# Editing a minibinder against a Geotrichum candidum tRNA-binding domain-containing protein

The target is a tRNA-binding domain-containing protein from Geotrichum candidum.

Target sequence: MVDLRVGHIIKAIKHPDADSLYVSTIDMGDETGPRTVCSGLVNHIPLEEMQDRLVVVVANLKPVKMRGIKSAAMVLCAANDTSVEFVNPPEGSQPGERLFFETYNTSEPEPVLSPKRKIWETLQPGFTTNEQREVVFRKNGDEERKLVNKDGARCLTSSLANVPVR

Starting binder sequence: DEEEFEEEILLEQLEIFAEDIFEFLEENGDDEDDDEEDLYENLEDHFPQLSPEDIEAVRRLYRRRQ

In silico complex, binder last:
């Protein structure tokens, strides 16, 4: 299963060796402490908007190197051709809270998470925002499923509707 | 040569990102357990500011260098 969680960006800086990257310290609720995450967002999100904010992260991808710094997760964003926005967790969310797509009774495919299974890459094309700016998943013409927390509260973008989430 | 002209157009499309993108591909491309598509998928995941057209440009440029 893809591990979608609430994250809290404690601090972000511009990557010292890259013009297009931020390096963020993000609390994801792990007992081992915050993770370092690099993101290609510099041209679309001002540094001050990175600071001290809640985000949605994908927490179980294989780490990558980004200009010499290991990135241990990714921050989920909505984007069109000209703009990128964060996905916002529900108000009052805490770092580490799990997020999931609404399911039909037991009809969801059983995921087996493996670093090599391409689970995220298979699911990601179905991630969008709808006309209400809710993050949703839809595959193969099925009903859309909203990204929600345990209380059923939705994740929204500030303005971008009907765009890919990635 | 049309291929060189196309390469210049693709590089121009990537703009200031090109150096960071190709370094990412170099840093993460040595893992023989991952295939080439894993590399592009990781690029897309970690560079939200790249459009689908940008990713396609990267695919064409990187494959020419293989």
């Amino acid at each position: 299963m893809v591990d979608l969680r609430v994250g809290h960006i404690i601090k972000a800086i511009k990557h010292p060796d890259a013009d297009s990257l931020y390096v963020s310290t993000i609390d994801m609720g792990d007992e081992t402490g915050p993770r370092t995450v690099c993101s290609g967002l510099v041209n679309h999100i001002p540094l001050e908007e990175m600071q001290d904010r809640l985000v949605v992260v994908v927490a179980n991808l294989k780490p990558v190197k980004m200009r010499g710094i290991k990135s241990a997760a990714m921050v989920l964003c909505a984007a069109n051709d000209t703009s990128v926005e964060f996905v916002n967790p529900p108000e009052g969310s805490q770092p580490g809270e799990r997020l999931f797509f609404e399911t039909y009774n037991t009809s969801e495919p059983e995921p087996v998470l493996s670093p090599k299974r391409k689970i995220w890459e298979t699911l990601q094309p179905g991630f969008t925002t709808n006309e209400q700016r809710e993050v949703v998943f839809r595959k193969n013409g099925d009903e859309e499923r909203k990204l929600v927390n345990k209380d059923g509260a939705r994740c929204l973008t500030s303005s971008l509707a009907n765009v890919p989430v990635r | 040569d049309e291929e060189e002209f196309e390469e210049e157009i693709l590089l121009e499309q990537l703009e200031i990102f090109a150096e960071d993108i190709f370094e990412f591909l170099e840093e993460n491309g040595d893992d023989e357990d991952d295939d080439e598509e894993d590399l592009y998928e990781n690029l897309e995941d970690h560079f939200p500011q790249l459009s689908p057209e940008d990713i396609e440009a990267v695919r064409r440029l990187y494959r020419r260098r293989q």

All structures here are predictions, and every binding verdict is computed from them rather than measured.

## Candidate 1: E23L + D31P + E41W + D45R

Four acidic binder residues change. E23 rests against target R67, D31 pairs with target K62, E41 sits near the like-charged target E121, and D45 touches target M74 and W120.

In this variant, the predicted interaction is weakened, so the starting design remains the parent sequence, the best so far. No reliable pose emerges, leaving no contacts to explain the loss.

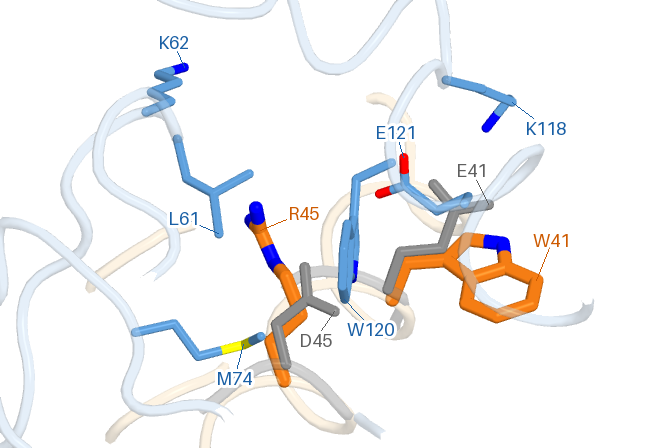
D45R and E41W near target K62, M74, W120 and E121, with old side chains gray, new ones orange and target residues blue. Dashes in these pictures mark polar contacts in a single prediction; a bond that most other predictions lack is treated as absent in the text.

## Candidate 2: D34F

D34, in a binder loop, forms a salt bridge with target K62.

For predicted binding, D34F is beneficial, and it joins the parent sequence. The phenylalanine lies against target K62, V64 and P115, while binder I16 gains contacts with target D19, S20 and V42. Covering valine, proline and the lysine's hydrocarbon stem is probably worth more than the salt bridge.

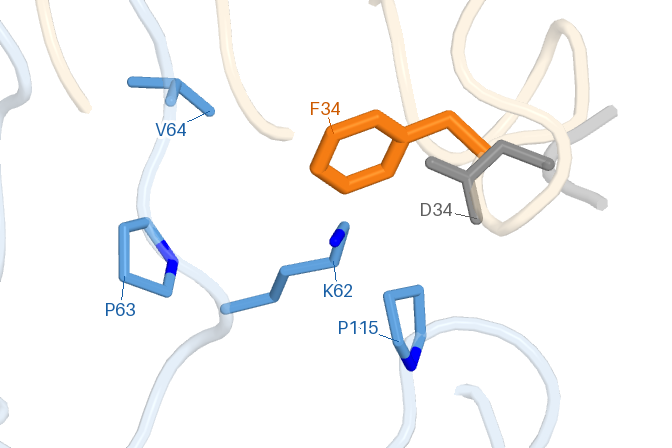
D34F beside target K62, P63, V64 and P115.

## Candidate 3: I16K + N28E + E41K

Binder loop residue I16 touches target D19, S20 and V42. N28, on helix 2, meets target V64 and hydrogen-bonds to the K65 backbone, while E41, on helix 3, neighbors target E121.

This variant is one to drop, predicted to bind far worse. It has no dependable pose. Glutamate cannot donate a hydrogen bond as asparagine does, which may contribute, but no edit is isolated.

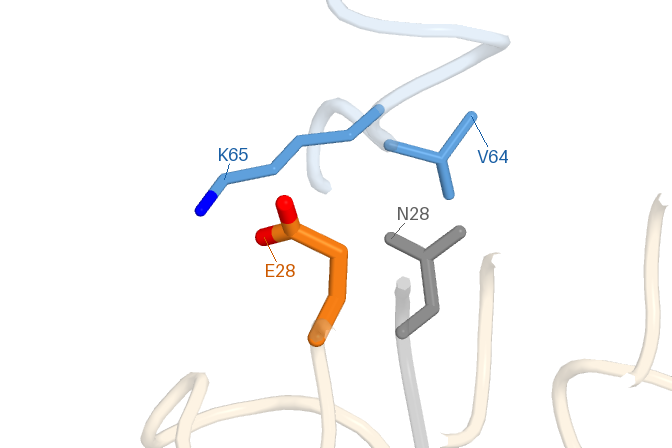
N28E near target V64 and K65, overlaid on the parent sequence's pose.

## Candidate 4: E19F + N28Q + E37Q + L50F

Binder E19 pairs with target R67, and N28 bonds to the target's K65 backbone. E37 only grazes target K118 and E121, as L50 does target R166.

With these edits applied, binding is expected to be greatly reduced, and they are discarded. The binder cannot be placed with confidence. Losing the salt bridge or lengthening the amide at position 28 could each matter.

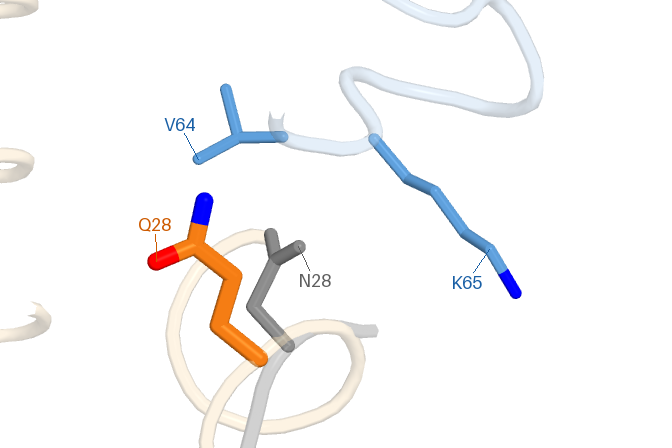
N28Q near target V64 and K65, overlaid on the parent sequence's pose.

## Candidate 5: D33Y

Binder loop residue D33 lies against target K62 and forms a salt bridge with it.

In the D33Y variant, the modelled interaction is sharply weakened, so aspartate stays. No convincing pose remains. An aromatic ring helps next door at position 34, but this position seems to need negative charge, a small side chain, or both.

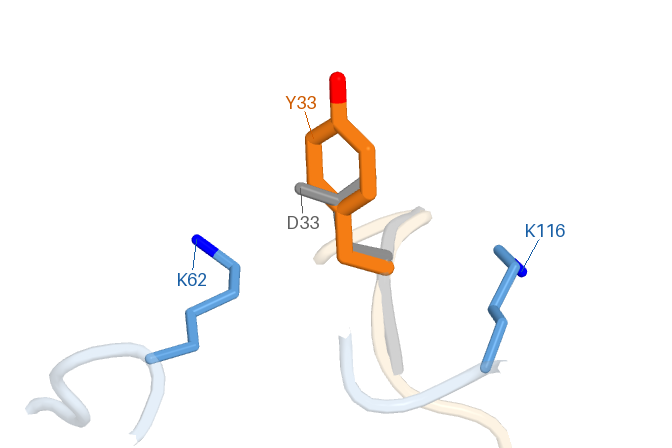
D33Y with target K62 and K116.

## Candidate 6: I16R + D20E + E32A

Binder D20, on helix 2, hydrogen-bonds to target D19 and S20 and pairs with R67. I16 touches the same target loop, while E32 just brushes target K116.

For predicted binding, the combination is highly detrimental and is set aside. Without a trustworthy pose the cause is uncertain, though glutamate's extra carbon could misalign the bonds that D20 makes.

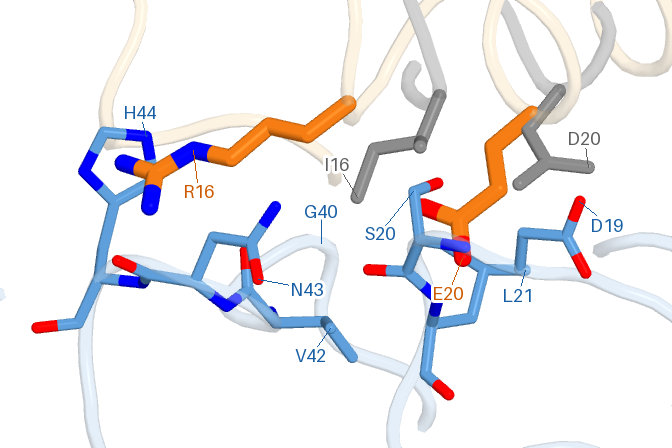
D20E and I16R near target D19, S20 and V42, overlaid on the parent sequence's pose.

## Candidate 7: E19Y + F34D + D35E + D45E

Binder E19 and D35 form salt bridges with target R67 and K118, respectively. F34 covers target K62, V64 and P115, and D45 hydrogen-bonds to target W120.

The variant is dropped, with far worse computed binding. It finds no clear placement. Undoing the helpful D34F probably contributes, although the other edits may add to the damage.

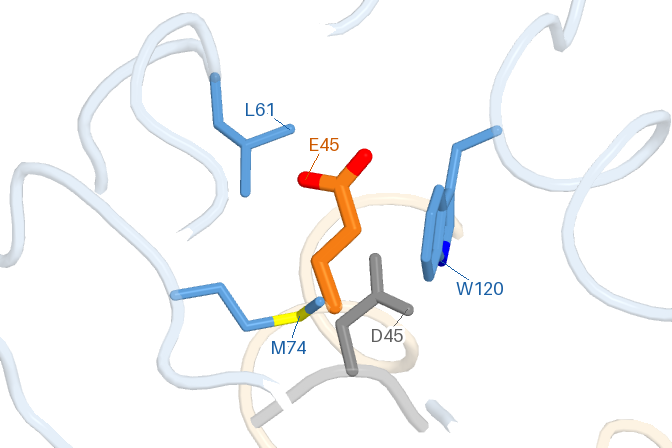
D45E beside target L61, M74 and W120.

## Candidate 8: D20G + N28Y + E32W

Binder D20 and N28 tie helix 2 to the target backbone at D19, S20 and K65. Loop residue E32 hardly reaches target K116.

With this set applied, predicted binding falls steeply, and the parent sequence stands. The pose is unresolved. Glycine removes D20's bonding group and tyrosine may be too bulky at position 28, but their effects cannot be separated.

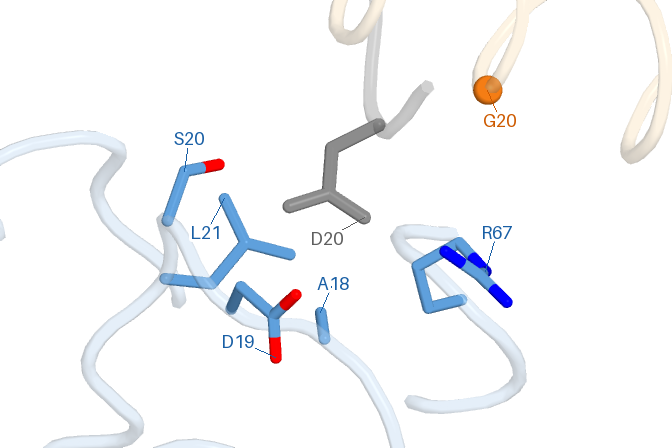
D20G near target D19, S20 and R67, overlaid on the parent sequence's pose.

## Candidate 9: L50H

L50, in the binder loop after helix 3, makes only glancing contact with target R166.

In the L50H variant, the predicted interaction is weakened, so leucine stays. The binder backbone at positions 44 and 50 now hydrogen-bonds to target R166, but I16 loses its hold on target D19, S20 and V42. The new bonds may not repay that lost packing.

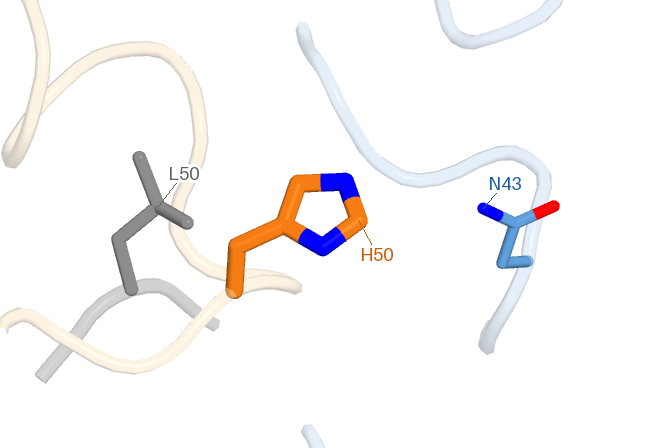
L50H with target N43.

## Candidate 10: E41R + E44Q + Q49F

On binder helix 3, E41 sits against target E121 and E44 pairs with target R166. Loop residue Q49 touches target H44 and bonds to the G40 backbone.

For modelled binding, the trio is beneficial, and all three edits carry forward. R41 meets target W120 and hydrogen-bonds to Q124, Q44 leans on target R166, and F49 rests on target H44. Relieving repulsion with target E121 plausibly helps, but the gain belongs to the set.

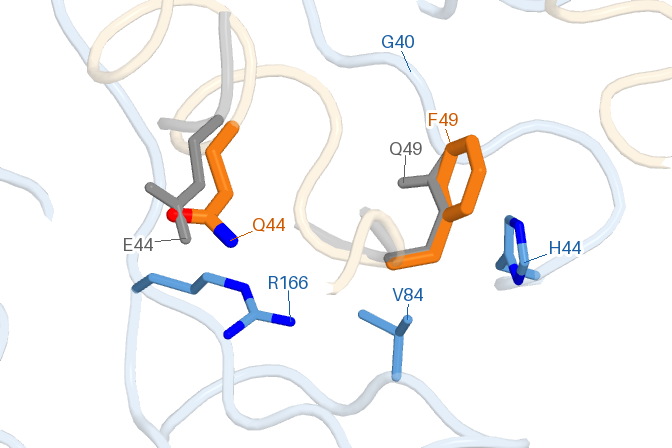
Q49F and E44Q among target G40, H44, V84 and R166.

## Candidate 11: D38V

D38, on binder helix 3, touches target P115 and forms a salt bridge with K118, but also lies near the target's acidic E121.

The D38V variant is a keeper, predicted to bind better. Valine nestles against target P115, K118 and E121, and binder R41 gains packing with target E121 and Q124. Removing the like-charge clash while adding nonpolar contact apparently outweighs the lost salt bridge.

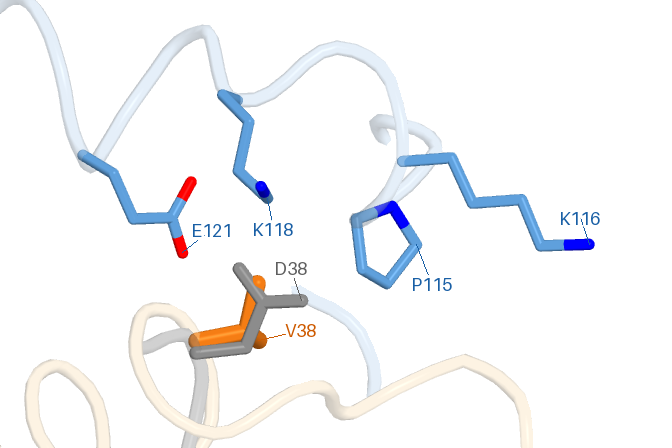
D38V beside target P115, K116, K118 and E121.

## Candidate 12: I16F + F17Q + D20W + F47R

Binder I16, F17 and D20 gather around target S20, with F17 also reaching target G40 and H44. Loop residue F47 sits against target L21, G40 and M66.

With these edits applied, expected binding is much reduced, and none is kept. No credible pose is found. Likely problems include erasing D20's polar bonds and putting a charge against target L21 and M66.

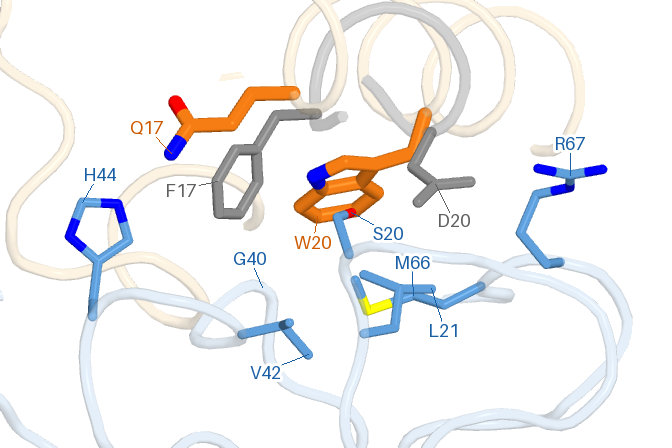
D20W and F17Q near target S20, L21, H44 and R67, overlaid on the parent sequence's pose.

## Candidate 13: N42R

N42, on binder helix 3, touches target V64.

In the N42R variant, the predicted interaction is essentially preserved, and the parent sequence is unchanged. Arginine keeps the V64 contact, reaches target L61 and forms a salt bridge with E121. Meanwhile, binder E37 and R41 lose packing with target E121 and Q124, respectively, which may cancel the gain.

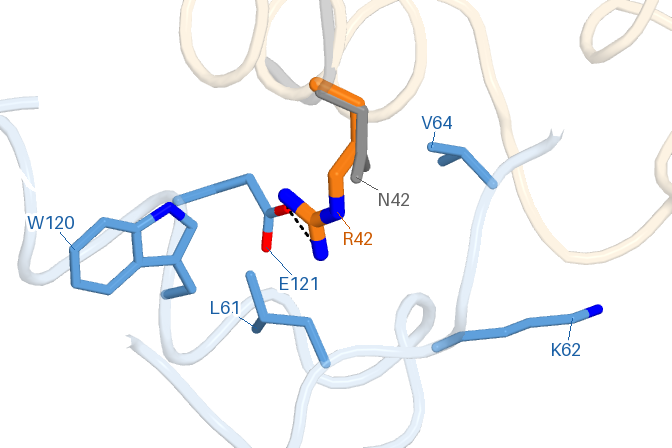
N42R among target L61, V64, W120 and E121.

## Candidate 14: I16P

I16, just before binder helix 2, lies across target D19, S20 and V42.

For computed binding, I16P is detrimental, so isoleucine remains. Proline only skims target D19, S20 and N43. With these neighbors in the binder, its compact ring probably covers the surface less well.

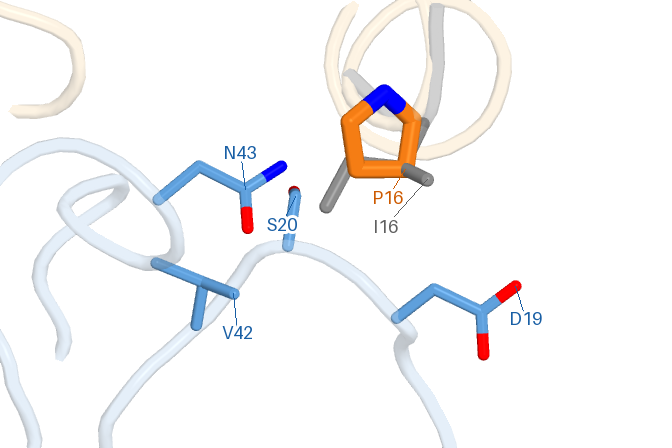
I16P beside target D19, S20, V42 and N43.

## Candidate 15: F17V + N28E + D35W + R41N

Binder F17 touches target S20, G40 and H44, and N28 bonds to the target's K65 backbone. D35 pairs with target K118, while R41 lies along target W120, E121 and Q124.

This variant is a drop, modelled as binding far worse. Its placement is too uncertain to read contacts. Disturbing several polar attachments at once is a plausible cause.

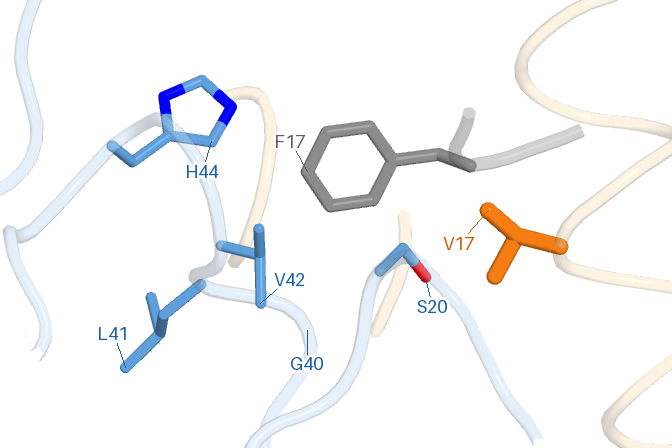
F17V near target S20, G40 and H44, overlaid on the parent sequence's pose.

## Candidate 16: E19P + E23A + N42R + H46N

On binder helix 2, E19 and E23 both contact target R67. On helix 3, N42 touches target V64, while H46 meets target V64, M66 and M74 and bonds to the backbone of C38 and G40.

With all four applied, predicted binding is enhanced, making this the parent sequence. Target R67 bonds to the backbone of P19 and rests against A23. R42 touches target L61 and pairs with E121, and N46 retains target M66 and the G40 backbone bond.

Since N42R alone is neutral, the gain probably involves the other edits or their combination. Proline may, for instance, steady the start of helix 2.

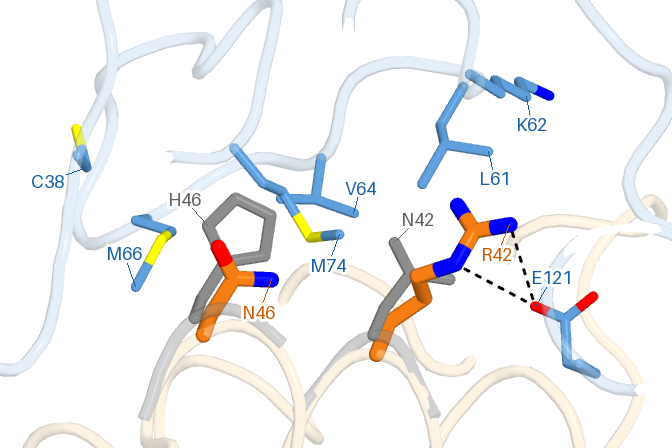
H46N and N42R among target C38, L61, V64, M66, M74 and E121.

## Candidate 17: F17L + R42K + N46S

Binder F17 contacts target S20, G40 and H44. R42 pairs with target E121, and N46 meets target G40 and M66.

In this variant, the computed interaction is greatly weakened, and the edits are rejected. S46 preserves its predecessor's contacts, but L17 merely grazes target N43. K42 gives up the salt bridge for target V64 and the K62 backbone, and binder I16 and D20 lose some packing. These losses may add up, though none is tested separately.

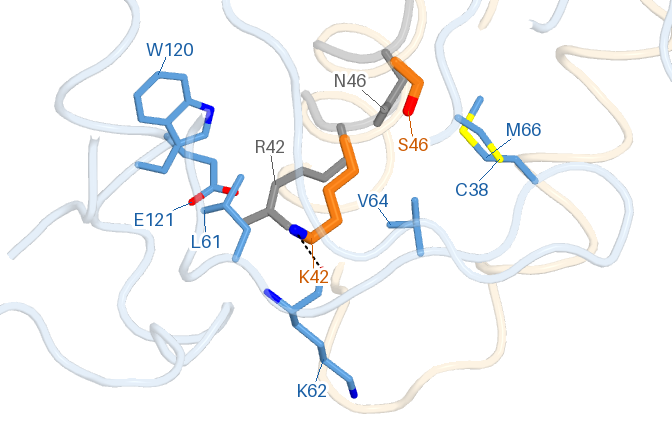
N46S and R42K among target K62, V64, M66 and E121.

## Candidate 18: E2A + I16P + F17A

E2, on binder helix 1, has no lasting target contact. I16 and F17 together cover target D19, S20, G40, V42 and H44.

For predicted binding, the set is about neutral and is not adopted. A2 makes no steady contact either, P16 touches target D19 and N43, and A17 scarcely meets target S20. Elsewhere, binder V38 regains target P115 and the L50 backbone bonds to target R166, possibly compensating. The contacts do not clearly explain why I16P is tolerated here but costly in candidate 14.

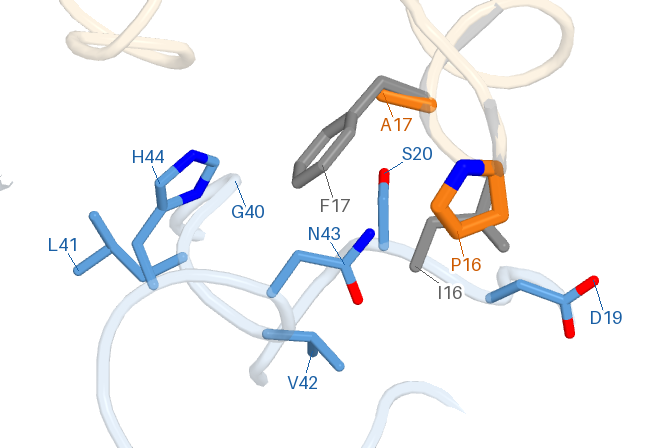
I16P and F17A beside target D19, S20, N43 and H44.

## The final design

Candidate 16 is the overall best, with a confidently modelled interface and far better predicted binding than the start. It carries E19P + E23A + D34F + D38V + E41R + N42R + E44Q + H46N + Q49F.

Final binder sequence: DEEEFEEEILLEQLEIFAPDIFAFLEENGDDEDFDEEVLYRRLQDNFPFLSPEDIEAVRRLYRRRQ

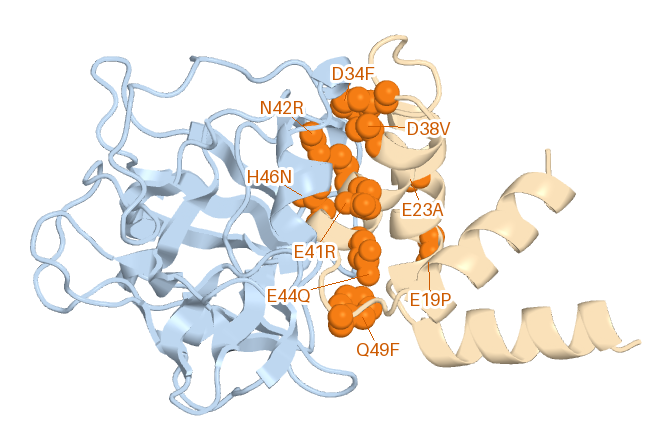
The final complex, with the target pale blue, the binder pale orange and side chains that differ from the start as orange spheres.

## What this target wants from a binder

The predictions favor nonpolar side chains at two binder positions, each supported by a single edit: phenylalanine at 34, against target K62, V64 and P115, and valine at 38, beside target K118 and E121. Around them, binder D31, D33, D35 and E37 pair with target lysines. D33 has the clearest support, since tyrosine there is very costly.

The best model holds the target backbone with short polar side chains at binder D20 and N28. Every candidate altering either fares far worse, though always with other edits present. Binder F24 and F47 cover the nonpolar surface around target M66, while E27 bonds to the backbone of target R67 and G68, and D45 to target W120.

Near target E121, the predictions favor a binder without acids at 38 and 41. Arginines at 41 and 42 suit this region, although they, like P19, A23, Q44, N46 and F49, bring gains only within groups. Positions 16 and 17 depend on context, accepting either the isoleucine and phenylalanine pair or proline and alanine.

The predictions argue against bulk at 33, against reshaping D20 or N28 even conservatively, and against assuming that an extra salt bridge or hydrogen bond helps when packing is lost elsewhere.